Mutating a nanobody against an Aspergillaceae EF-hand protein

A phenylalanine on a helix near the N terminus stands out at this site, where it shares a largely hydrophobic surface with several methionines. The target is an EF-hand domain-containing protein from Aspergillaceae, possibly just one domain of it, and the binder is a 123-residue nanobody. Nothing here has been made or measured; structures and binding outcomes alike are computed.

Target sequence: MSAADSKGTQGFYDELKALFQQADKSGEGKLALPEFKSAVKGSASGSQLSDAQLEAMFNFYDEEKSGFVSFESVWKKMNSMMK

Starting nanobody: EVQLLESGGGEVQPGGSLRLSCAASGFTLSAYMMSWYRQAPGKQREWVSVIGWTNITGYAESVKGRFTISRDNAKNTLYLQMSSLRAEDTAVYYCVRQGGGGSLSPEDYYDYWGQGTLVTVKP

Numbering runs sequentially along each chain, without an antibody scheme, so that phenylalanine is target F12. In the starting model, binder I56 lies against it, while binder W53 sits among target F36, V40, M57, Y61 and M78. Binder M33, Y37, W47, V50 and Q98 cover the target's C-terminal end, and binder L104 and Y109 meet target A56 and F60. This design is the first running best, and a mutation is carried forward only if its mutant is predicted to bind better.

Mutant 1. V50T changes a CDR2 valine resting on target M82, and G102A changes a CDR3 glycine that grazes target Q53, A56 and M57. Taken as a whole, this mutant may well bind as tightly as the running best, according to the prediction. T50 keeps target M82 and adds F12, and A102 rests on target Q53. Threonine is about the size of valine and alanine adds only a methyl, so the fit probably changes little.

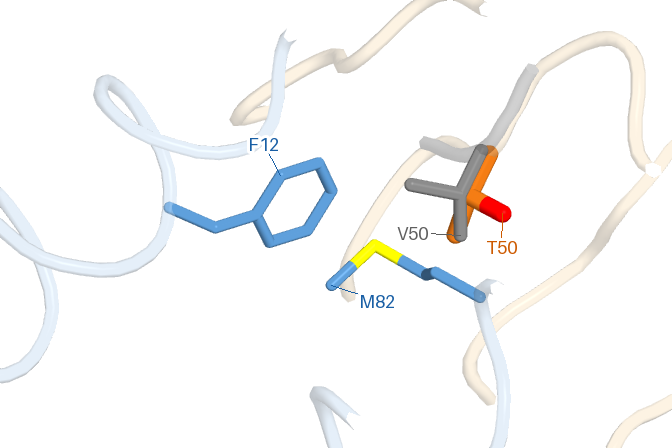
V50T beside target F12 and M82, with the old side chain gray, the new one orange and target residues blue. Throughout, dashed lines are the polar contacts of just the one model drawn; the text counts only contacts that most of the models share.

Mutant 2. G100Y puts an aromatic ring on a CDR3 glycine that lightly touches target M57, F60 and Y61. The computed verdict is detrimental. The mutant has no reliable bound arrangement, so there are no new contacts to read. Those neighbours would suit tyrosine chemically, which suggests a lack of room or a need for glycine's backbone freedom.

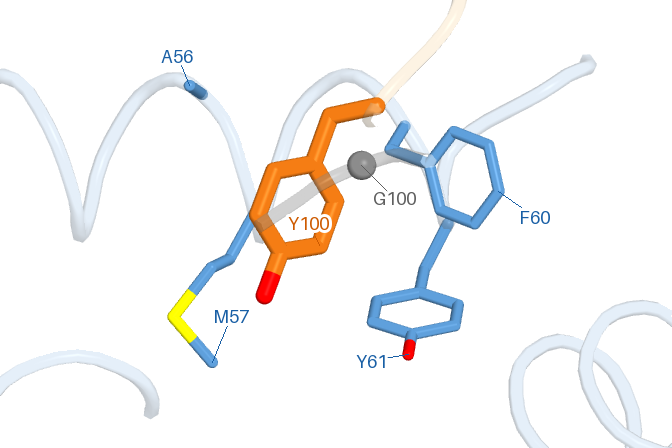
G100Y with target A56, M57, F60 and Y61.

Mutant 3. G102K places a long, positive side chain where the binder skims target Q53, A56 and M57. If it is engineered in, the target is expected to find the nanobody a looser partner. The model cannot place this mutant with confidence. Alanine appears tolerated here in mutant 1, so lysine's size or charge is a likelier problem than the loss of glycine itself.

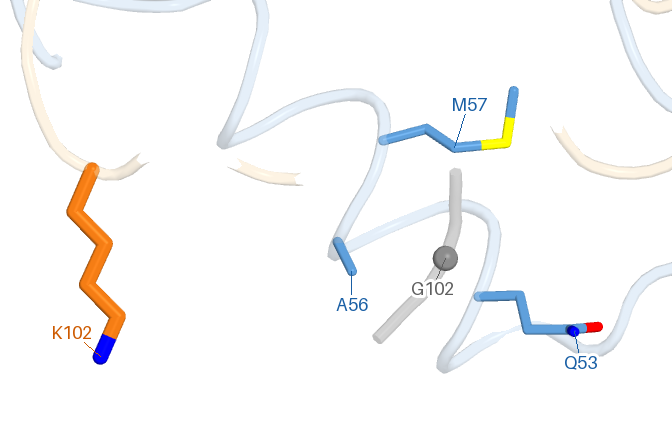
G102K laid onto the earlier design's pose, with target Q53, A56 and M57.

Mutant 4. W53Y alters the CDR2 tryptophan nestled among target F36, V40, M57, Y61 and M78, while Y59Q replaces a CDR2 tyrosine just reaching target G8. So, mutant versus running best: they are predicted to bind about the same. Y53 keeps target M57, Y61 and M78 but loses F36 and V40. It also hydrogen-bonds to target Y61 and, through its backbone, to target S43, while Q59 only brushes target G8 and T9. The new bonds may offset the smaller ring's lost packing.

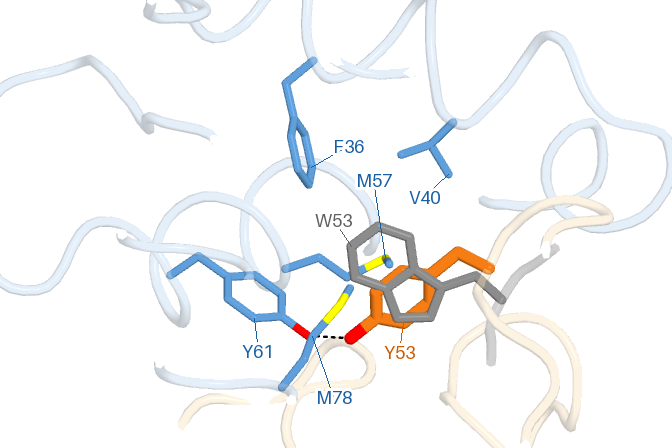
W53Y among target F36, V40, M57, Y61 and M78.

Mutant 5. Y59D puts an acid beside target G8, and Y109R replaces the CDR3 tyrosine lying against target F60. The predicted binding call is essentially unchanged. D59 makes a backbone-to-backbone hydrogen bond with target G8, R109 hardly reaches target F60, and binder W53 loses its contact with target Y61. Gains and losses may cancel, or these contacts may count for little.

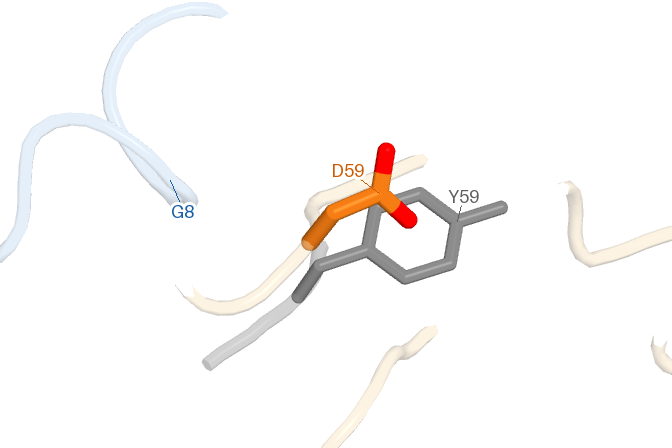
Y59D next to target G8.

Mutant 6. M33L changes the CDR1 methionine pressed against target M78 and M81, and G102A returns near target Q53, A56 and M57. Introducing the pair lowers predicted affinity. No trustworthy complex emerges. Because G102A also appears in the neutral mutant 1, suspicion falls on M33L, though it is not isolated. Branched leucine may fit the target's methionines less well than a flexible, unbranched chain does.

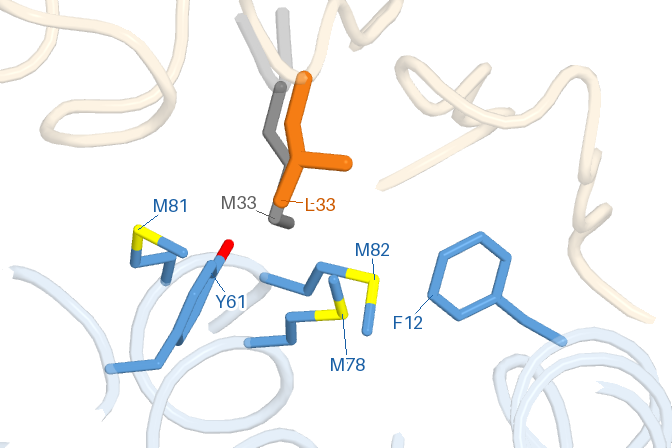
M33L with target F12, Y61, M78, M81 and M82.

Mutant 7. T57R lengthens a CDR2 residue in glancing contact with target G8 and F12. Taken alone, it is predicted to leave binding about as tight as in the running best. R57 still only grazes target F12, so its charged end probably stays in solvent.

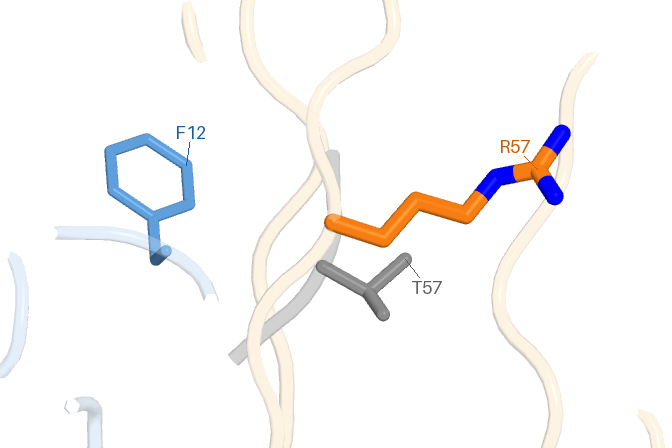
T57R near target F12.

Mutant 8. Y59L swaps the binder tyrosine at the edge of target G8 for an aliphatic residue. The computed verdict is inconsequential. L59 makes only faint contact with target K7 and G8. Glutamine, aspartate and leucine have now all appeared here in neutral mutants, which suggests a peripheral position.

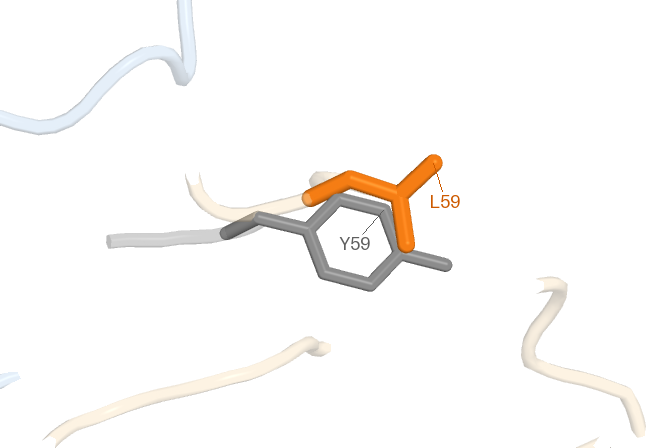
Y59L, with no target residue close enough to be drawn.

Mutant 9. S30R replaces a CDR1 serine that just reaches target S45 and Q48. With this mutation built in, the target is expected to find much the same partner. R30 now lies against target L49, in a loop. The cost of ordering a long side chain may cancel what that contact offers.

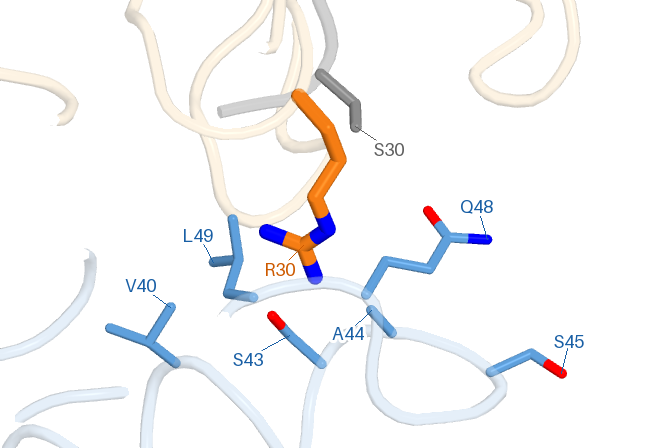
S30R with target V40, S43, A44, S45, Q48 and L49.

Mutant 10. T54A trims a CDR2 threonine resting on target S43, and G102A again adds a methyl near target Q53, A56 and M57. Set against the running best, the mutant binds about the same in the model. The A54 backbone hydrogen-bonds to target S45, A102 meets target Q53 and M57, and binder L104 picks up target A52. The contacts do not explain why these additions bring no gain.

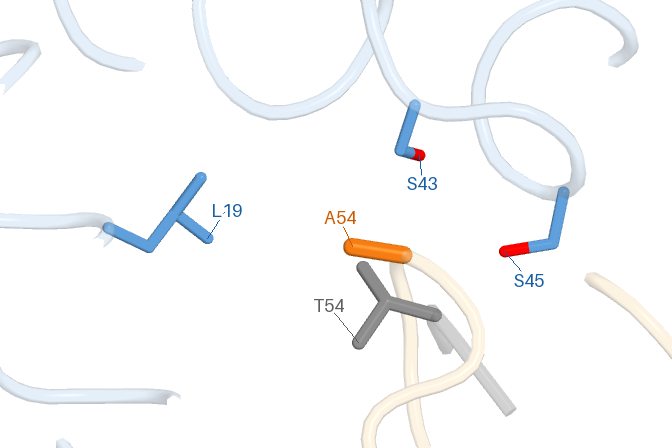
T54A with target L19, S43 and S45.

Mutant 11. Q98L replaces a CDR3 glutamine that both leans on target M81 and hydrogen-bonds to its backbone. The binding call from the model is no real change. L98 keeps the packing without the bond, while binder T28 gains a hydrogen bond to target Q53. Covering the methionine may be the main job here, or the new bond may compensate.

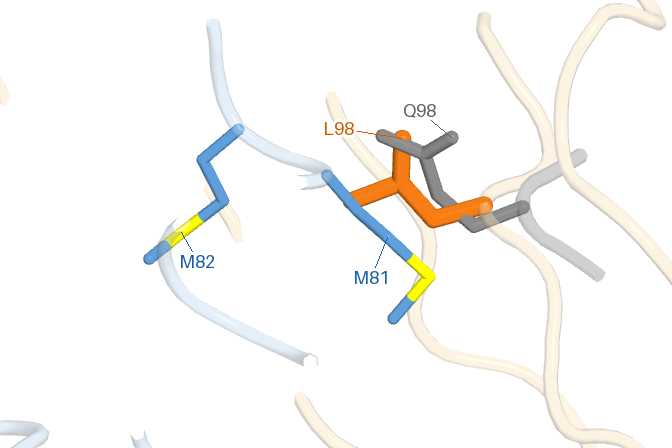
Q98L beside target M81 and M82.

Mutant 12. G101V adds a branched side chain to a CDR3 glycine that brushes target M57. Introducing it lowers the nanobody's computed affinity. The bound position is too uncertain to give contacts. Valine restricts the backbone and takes up space, either of which could keep this loop from lying close to the target helix.

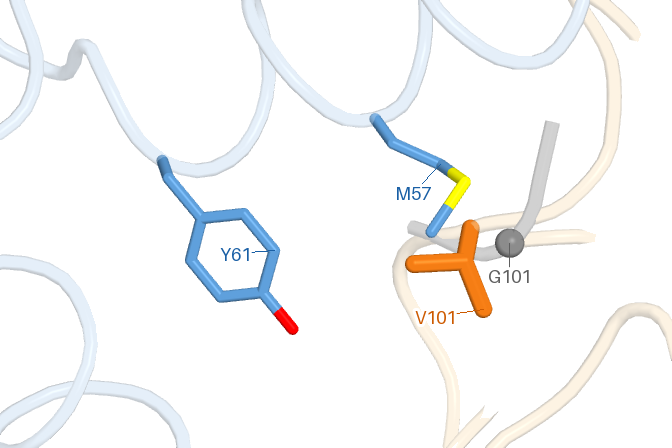
G101V with target M57 and Y61.

Mutant 13. G101Y puts a ring on that same glycine next to target M57. On its own, the prediction says, it may well make binding looser than in the running best. Again there is no dependable placement. Two differently shaped replacements both do worse, which points to a need for glycine's small size or flexibility.

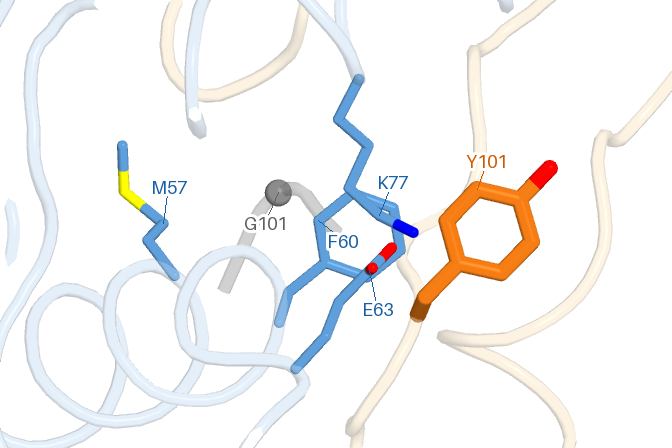
G101Y laid onto the earlier design's pose, with target M57, F60, E63 and K77.

Mutant 14. G58E charges a CDR2 position that skims target G8 and F12, and G102Y enlarges the CDR3 glycine near target Q53, A56 and M57. The predicted verdict on the pair is detrimental. The model settles on no convincing complex. Crowding by Y102 would agree with the lysine result, but an acid beside target F12 could also be responsible.

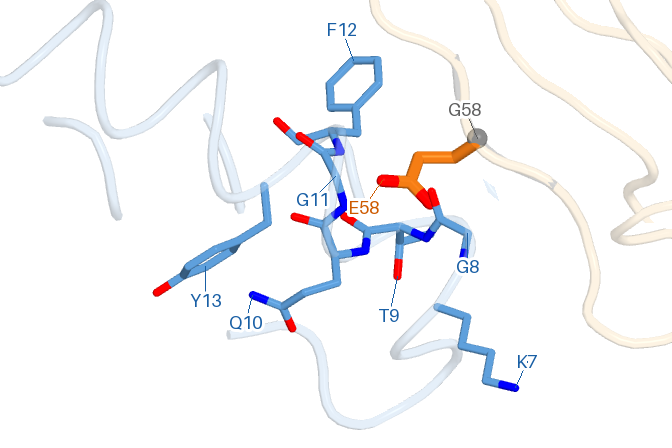
G58E laid onto the earlier design's pose, with target residues K7 through Y13.

Mutant 15. I56K replaces the CDR2 isoleucine lying on target F12 and E15, while G100A adds a methyl near target M57, F60 and Y61. If both are engineered in, the target is predicted to find a looser partner. Neither new residue can be located reliably. Lysine might pair with target E15, but it probably covers F12 less well, and binder position 100 may reject even alanine. The two effects cannot be separated.

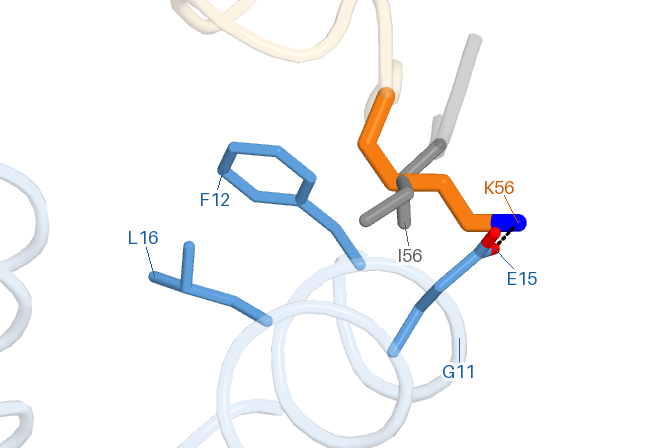
I56K with target G11, F12, E15 and L16.

Mutant 16. G52N gives a side chain to a CDR2 glycine that hardly reaches target F12. So, mutant versus running best: the mutant is predicted to bind tighter, and G52N is carried forward into a new running best. N52 now sits against target F12. It probably fills a gap beside the ring, where a compact, flat amide can pack despite being polar.

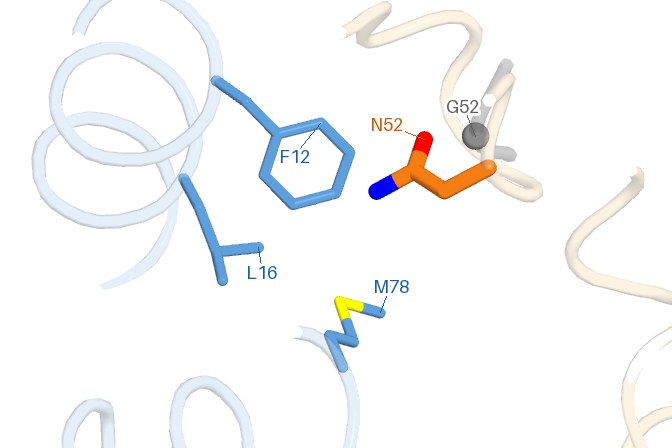
G52N with target F12, L16 and M78.

Mutant 17. T54A and N55G shorten adjacent CDR2 residues on the G52N background, where T54 contacts target L19, V40 and S43, and N55 grazes target S45. The predicted binding call is greatly improved, and both mutations are kept. A54 only brushes target L19, S43 and S45, and G55 has no steady target contact. Elsewhere, binder A31 gains target L49, and binder Y37 loses a hydrogen bond to the backbone of target K83. These contacts do not explain so large a gain. Smaller residues and a flexible glycine may let the loop seat better. T54A also appears in the neutral mutant 10, but with a different partner and background, so neither mutation can take the credit alone.

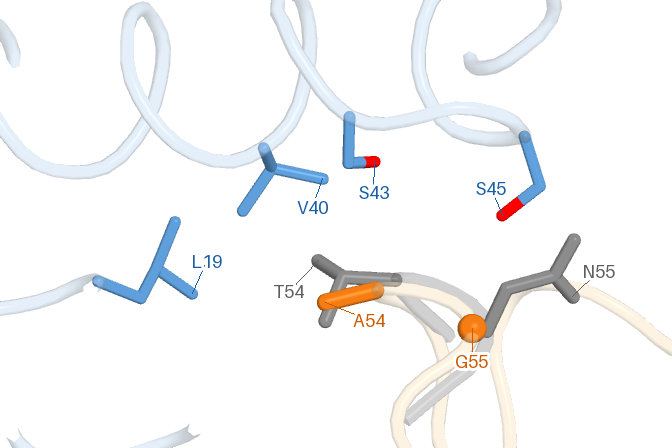
T54A and N55G with target L19, V40, S43 and S45.

The overall best is mutant 17, carrying G52N, T54A and N55G. It is predicted to bind far better than the starting design, with moderate confidence in the modelled interface.

Its sequence: EVQLLESGGGEVQPGGSLRLSCAASGFTLSAYMMSWYRQAPGKQREWVSVINWAGITGYAESVKGRFTISRDNAKNTLYLQMSSLRAEDTAVYYCVRQGGGGSLSPEDYYDYWGQGTLVTVKP

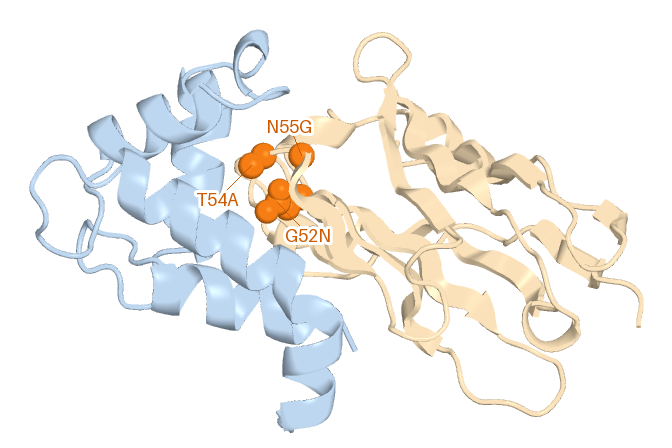
The whole final complex, with the target pale blue, the binder pale orange and side chains that differ from the start as orange spheres.

What the predictions favor for this target is broad hydrophobic coverage, centred on CDR2. Binder W53 reaches target L19, F36, V40, M57, Y61 and M78, and tyrosine appears a workable substitute in the one double mutant that has it. Target F12 is enclosed by binder M33, V50, N52 and I56, with asparagine preferred over glycine at 52. Binder Y37, W47 and Q98 hold the target's M81 to K83 stretch, and leucine also serves at 98. Around the edge, binder T28 and A31 meet target L49, binder R71 hydrogen-bonds to target S45, and binder L104 and Y109 cover target A56 and F60.

The predictions also favor small residues in the binder's loops: alanine and glycine together at 54 and 55, glycine at 100 and 101, and glycine or alanine at 102. In the best design, binder G101 lies close enough for a backbone-to-backbone hydrogen bond with target M57. Bulk at binder positions 100 to 102 is the clearest thing to avoid, while M33L, I56K and G58E are suspect only on the evidence of double mutants. The substitutions tried at binder positions 30, 57 and 59 are tolerated but bring no predicted gain.